Fitting a minibinder to an ASCH domain

How does a small protein hold on to a surface that is oily in some places and charged in others? Nonpolar side chains need to be covered, yet any polar group buried along with them needs a partner to replace the water it loses. This site, on an ASCH domain-containing protein from Oscillospiraceae, poses both demands across helices and neighboring loops.

The target sequence is: MKSVLTSIRPKWCGLIASGKKTIEARKTYPKLPTPFKCYIYCTKDPKLSFWRSKTYAYADDRSHNMYDIRGNGKVIGEFVCDKVDTLFNDSGNLENYMHDILPEILKNTAMCLHEFGAYVGNRGKGKNIYGWHISDVKIYDKPRELRDFGKMRAPQSYMYVEDE

The starting binder, 89 residues long, is: MKRKREIKKVVRLPSDRYFKDKLRLAAVVGRIGEEIRRRGGDDDEFKVYIEVEPGPGVSDEIVNFLISLMEELREEYPQLKSYSIVFRR

All structures and binding effects here come from computation, not from measurement.

The binder's first helix lays F19, L23, A26, A27 and V29 across target F88, M98, L113, H114 and G117, and brings E34 and R37 to target R9. Its second helix adds F65, L69, E72, L73 and E76 around target L113 and H114. This design is the current lead, and each candidate is built on the lead of the moment and compared with it.

Does R to Y at position 37 tend to improve or spoil binding? It is predicted to improve it. The arginine, in the first helix, lies against target R9, one positive charge beside another. Tyrosine instead packs on target D45, P46 and K47 and hydrogen-bonds to D45. Trading repulsion for a fit to this loop plausibly explains the gain, and the candidate becomes the current lead.

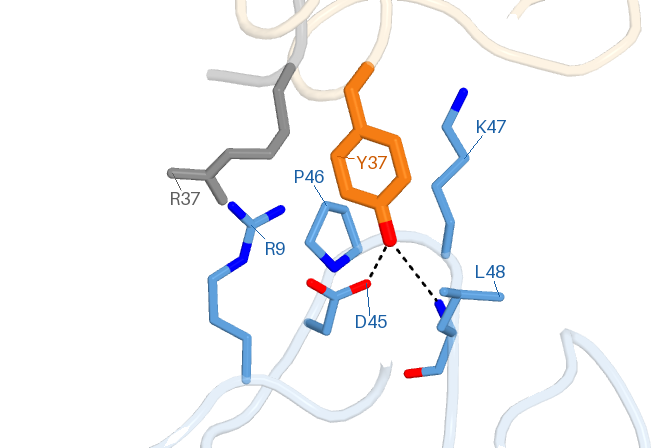
R to Y at position 37 near target R9 and D45 to L48, with the old side chain gray, the new one orange and target residues blue. The close-ups each come from a single predicted structure, whose polar contacts are dashed; the text follows the consensus of the predictions, so the two can differ.

In which direction do V to I at position 29 and Y to W at position 37 shift affinity? Predicted affinity drops sharply. In the lead, V29 rests on target H114 and Y37 on the loop around D45. Both replacements are larger and might crowd their sites, but no reliable complex emerges to show whether either does.

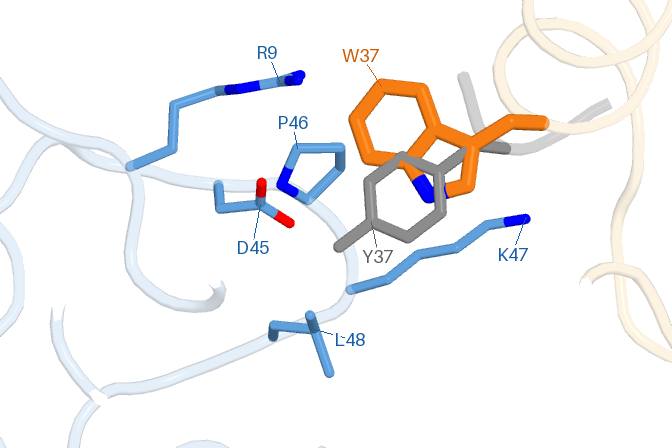
Y to W at position 37, with target R9 and D45 to L48.

Do R to A at position 17 and A to V at position 27 make the binder stick better? No, modelled binding is worse. Valine, in the first helix, presses more fully on target G117 and G121, but alanine at loop position 17 gives up a hydrogen bond to the backbone of target G92. Binder K20 also loses its salt bridge to target D90, and binder K22 leaves target M98. The lost contacts may outweigh the added packing.

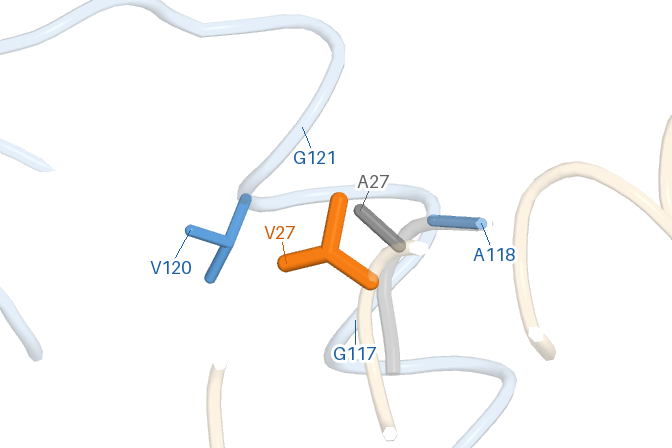
A to V at position 27, with target G117, A118, V120 and G121.

How does A to T at position 26 compare with the current lead? It is predicted to underperform. Threonine keeps alanine's contact with target L113 and adds G117, yet binder K20 and K22 again lose target D90 and M98. A branched, polar side chain may sit awkwardly on this nonpolar patch and shift the first helix.

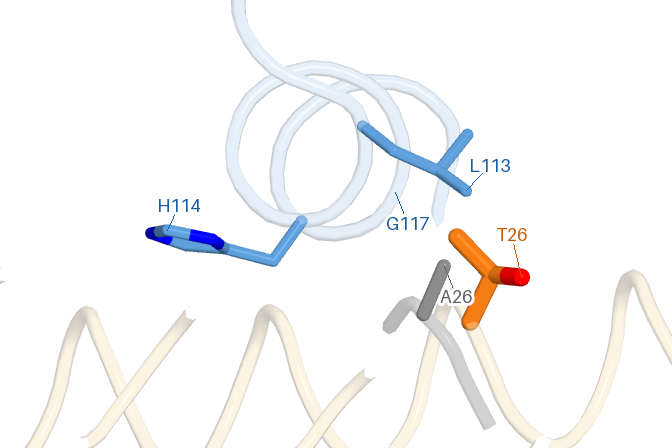
A to T at position 26, with target L113, H114 and G117.

Would L to F at position 69 and Q to V at position 79 raise or lower binding? Lower it, by the prediction. Phenylalanine in the second helix meets target L113 just as leucine does, while loop position 79 has no lasting contact either way. Binder F65 comes off target L113 and binder E72 stops packing on target H114, so the ring may be displacing its neighbors.

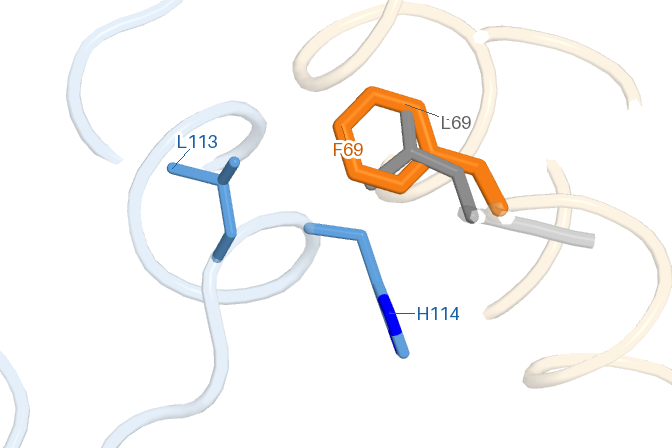
L to F at position 69, with target L113 and H114.

Do V to S at position 29 and G to V at position 30 help or harm binding? They are expected to harm it badly, and no trustworthy binding pose is found. Serine removes nonpolar surface from target H114, while valine adds bulk where glycine just grazes target H114 and A118. Either could be responsible.

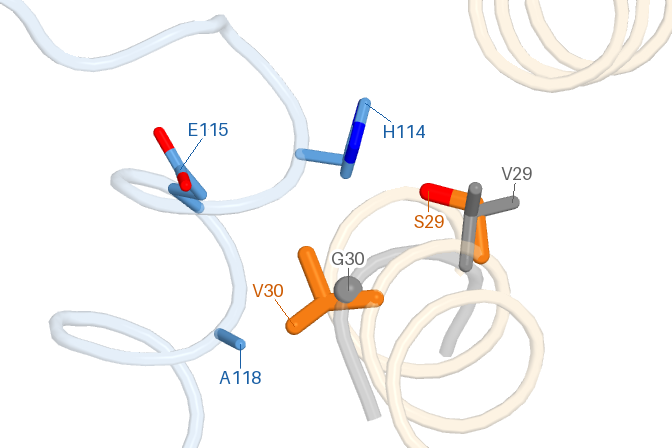
V to S at position 29 and G to V at position 30, with target H114, E115 and A118.

Which way does affinity move with E to M at position 34 and L to I at position 73? Downward, in the model. Isoleucine preserves the second helix's contact with target H114, but methionine forfeits the salt bridge to target R9 and only brushes A118 and N122. Binder K20 loses target D90 too. New hydrogen bonds from binder R31 to target G121 and N122 apparently cannot repay two lost charge pairs.

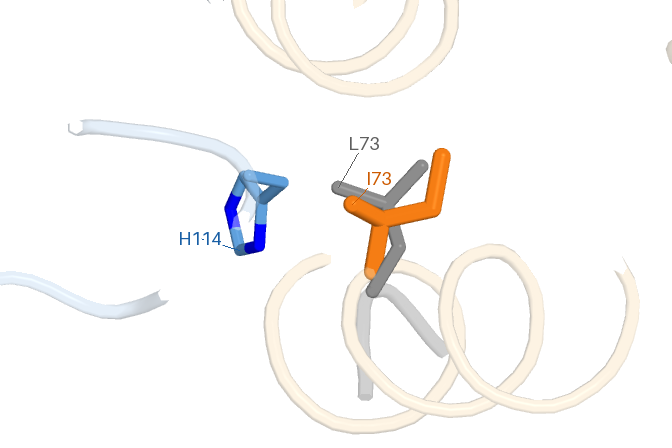
L to I at position 73, with target H114.

Does the binder hold better with A to V at position 27 and E to Y at position 76? No, predicted binding weakens. Valine again packs on target G117 and G121. Tyrosine, in the second helix, replaces a salt bridge to target K11 and a hydrogen bond to H114 with hydrogen bonds to K11 and E115 and packing on C112, H114 and E115. It also removes a repulsion from E115, so the local contacts hardly explain the decline. The link from binder K20 to target D90 does break, as in the other candidate with V27.

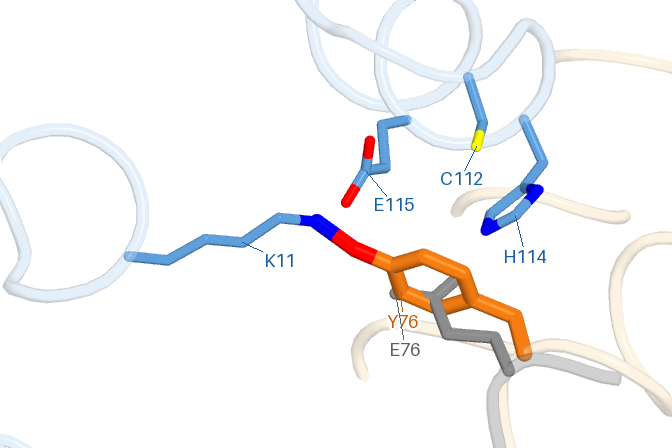
E to Y at position 76, with target K11, C112, H114 and E115.

How do F to A at position 19 and Y to L at position 37 measure up to the current lead? They probably match it in computed binding. Alanine, in the first helix, keeps target L94, loses M98, and gains E95 through packing and a backbone hydrogen bond. Leucine retains only K47 of the target loop. Neither aromatic ring seems indispensable, although one substitution could be offsetting the other. The lead stays.

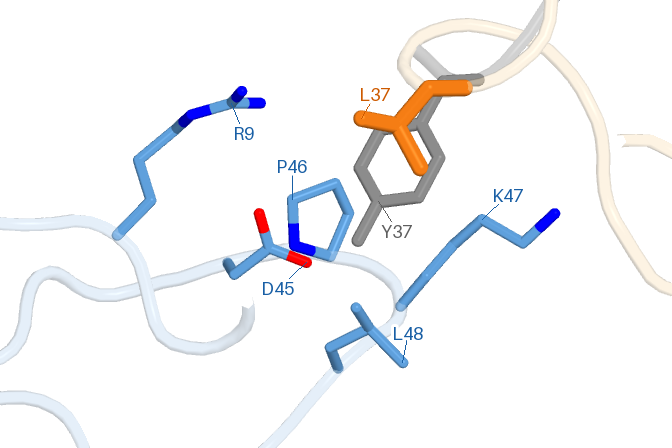
Y to L at position 37, with target R9 and D45 to L48.

Should K to S at position 8 and G to A at position 33 raise or lower binding? Raise it greatly, the prediction says. Position 8, on a strand, has no stable target contact before or after. Alanine newly grazes target H114, while binder E72 loses its hold on that residue. These contacts do not explain so large a gain. Alanine favors helices more than glycine does and may steady the first helix, but its share cannot be separated. Both substitutions pass into the current lead.

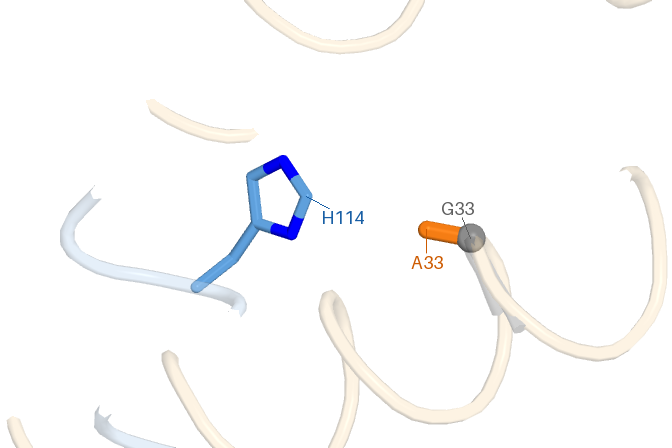
G to A at position 33, with target H114.

Do E to D at position 34 and Y to F at position 37 improve or spoil binding? They are predicted to spoil it severely, leaving no dependable pose. Aspartate has less reach toward target R9, and phenylalanine lacks the hydroxyl that can bond to target D45. Since the L37 candidate manages without that bond, its loss alone is an unconvincing explanation.

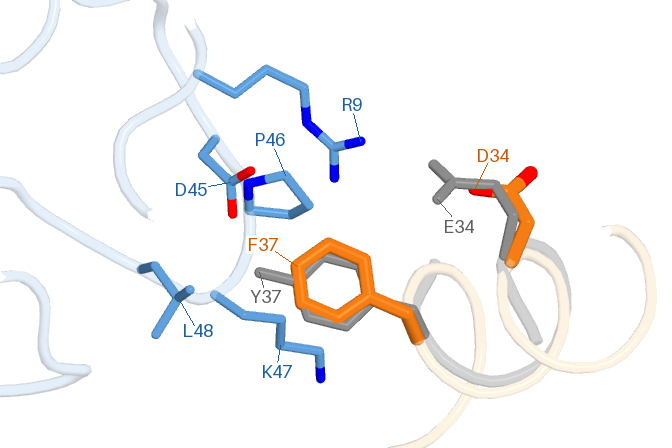
Y to F at position 37 and E to D at position 34, with target R9 and D45 to L48.

Where do F to N at position 19 and L to K at position 69 send affinity? Computed affinity falls. Asparagine keeps target L94 and M98 and gains E95, but loses F88 and Y97. Lysine scarcely reaches target L113, and binder K22 and L73 lose target M98 and H114. Given that the A19 candidate holds level, a charge in place of leucine beside L113 is a reasonable suspect.

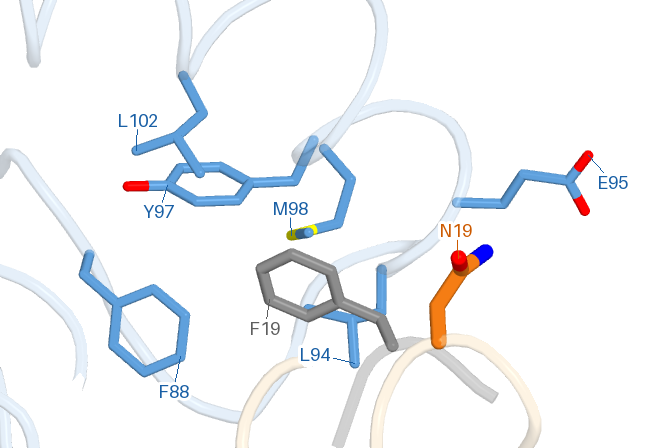
F to N at position 19, with target F88, L94, E95, Y97, M98 and L102.

Do R to H at position 31 and Y to A at position 37 give a tighter grip? No, modelled binding is far worse. Histidine, in the first helix, packs on target A118, which arginine only skims, and hydrogen-bonds to N122. Alanine, however, loses the loop from target D45 to K47. The backbone hydrogen bond from binder G40 to target K47 goes as well, as does the K20 salt bridge to target D90. Position 37 may need enough side chain to reach the loop.

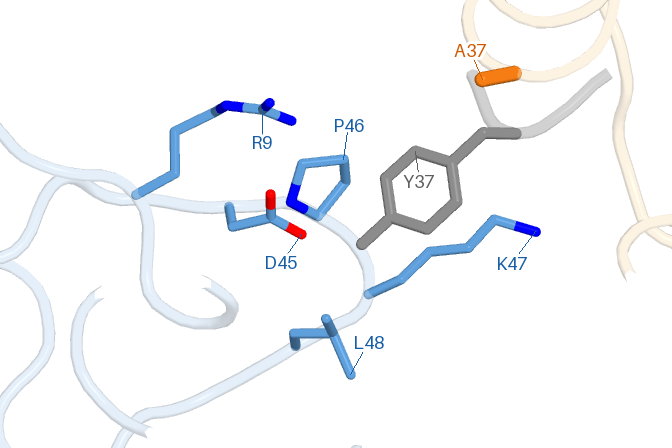
Y to A at position 37, with target R9 and D45 to L48.

How does L to V at position 23 fare against the current lead? It is predicted to underperform by a wide margin. Leucine reaches from the first helix to target F88, whereas the shorter valine meets V120 instead. Binder A26 loses target L113 and binder K20 its salt bridge to target D90, although binder E72 regains target C112 and H114. With only one substitution present, leucine's reach and shape appear important for seating the helix.

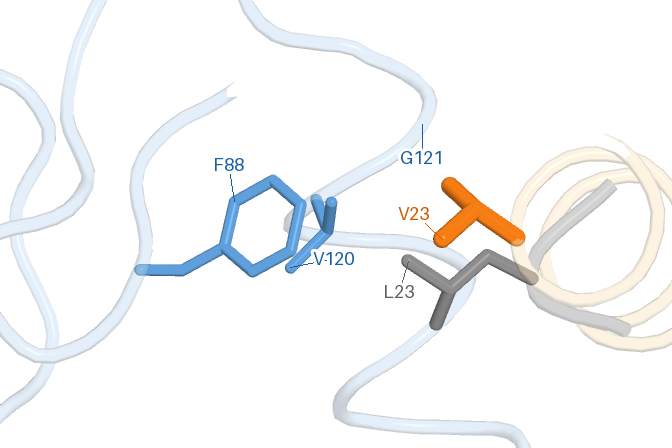
L to V at position 23, with target F88, V120 and G121.

Would G to F at position 30 strengthen or weaken binding? Weaken it greatly, according to the model, which finds no convincing complex. Even glycine comes within touching distance of target H114 and A118, so a ring probably has no room. The G30-to-valine candidate fits the same reading.

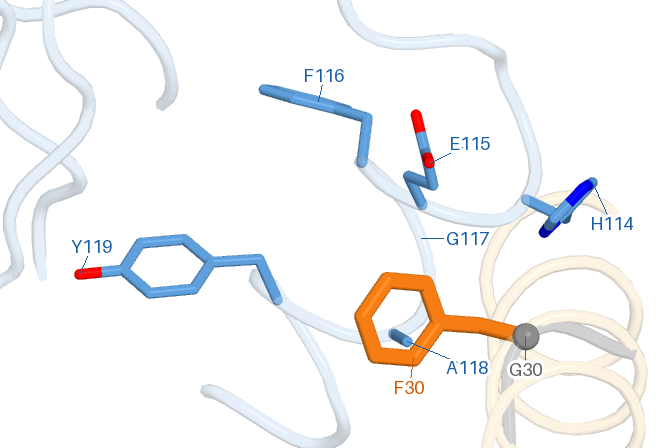
G to F at position 30, laid onto the earlier design's pose, with target H114 to Y119.

Do A to V at position 33 and Y to G at position 37 benefit or damage binding? The expected damage is large, with no well-defined pose. Valine adds branching where alanine grazes target H114, and glycine removes the side chain covering target D45 to K47. Both are also poorer helix formers than the residues they replace, so the cause remains open.

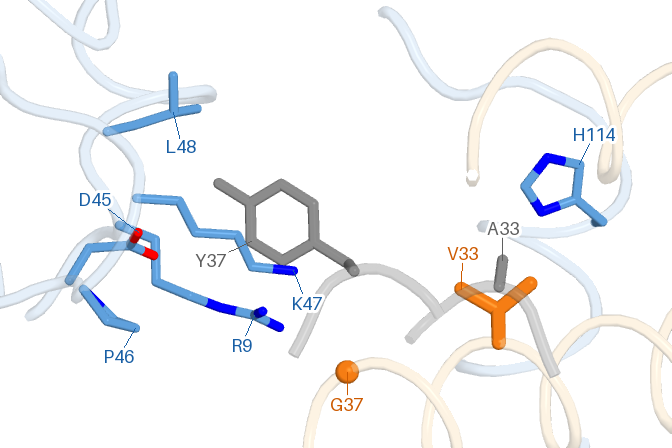
A to V at position 33 and Y to G at position 37, with target R9, D45 to L48 and H114.

In which direction do F to Y at position 19 and D to N at position 21 shift affinity? Predicted affinity rises markedly. Tyrosine keeps target L94 and M98, exchanges F88 and Y97 for E95 and H99, and hydrogen-bonds to E95. Position 21, also in the first helix, has no lasting contact but sheds a negative charge, and binder K20 gains a hydrogen bond to the backbone of target R123. Tyrosine plausibly suits this partly polar patch, though the two substitutions share the credit. Both enter the current lead.

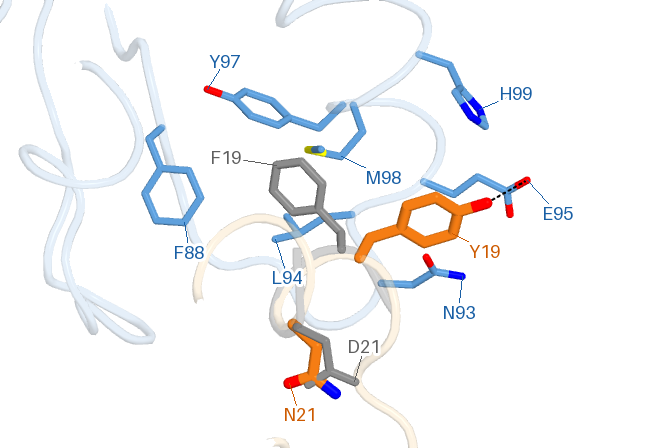
F to Y at position 19 and D to N at position 21, with target F88, N93, L94, E95, Y97, M98 and H99.

That candidate is the best overall, with a confidently modelled interface and predicted binding far above the start. It carries S8, Y19, N21, A33 and Y37, and its sequence is: MKRKREISKVVRLPSDRYYKNKLRLAAVVGRIAEEIYRRGGDDDEFKVYIEVEPGPGVSDEIVNFLISLMEELREEYPQLKSYSIVFRR

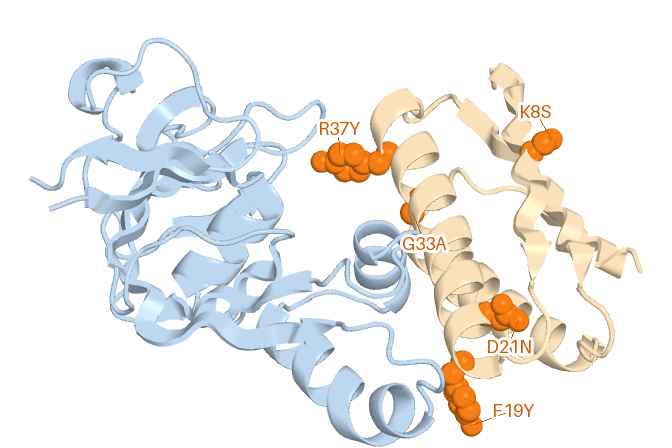
The final complex, with the target pale blue, the binder pale orange and side chains that differ from the start as orange spheres.

So what does this target want? The predictions favor a first helix with leucine at position 23 against target F88 and M98, and tyrosines at 19 and 37 that combine packing with hydrogen bonds to target E95 and D45. Between them they favor small residues, A26, A27, G30 and A33, close to the target helix from L113 to A118. Binder V29, F65 and L73 supply nonpolar cover for target L113 and H114, with leucine retained at 69. Salt bridges from binder K20 to target D90 and from binder E34 to target R9 appear worth preserving.

The predictions argue against shortening L23, adding bulk at 26 or 30, or putting arginine at 37 beside target R9. On the weaker evidence of paired substitutions, they also discourage valine at 27, lysine or phenylalanine at 69, and a very small residue at 37.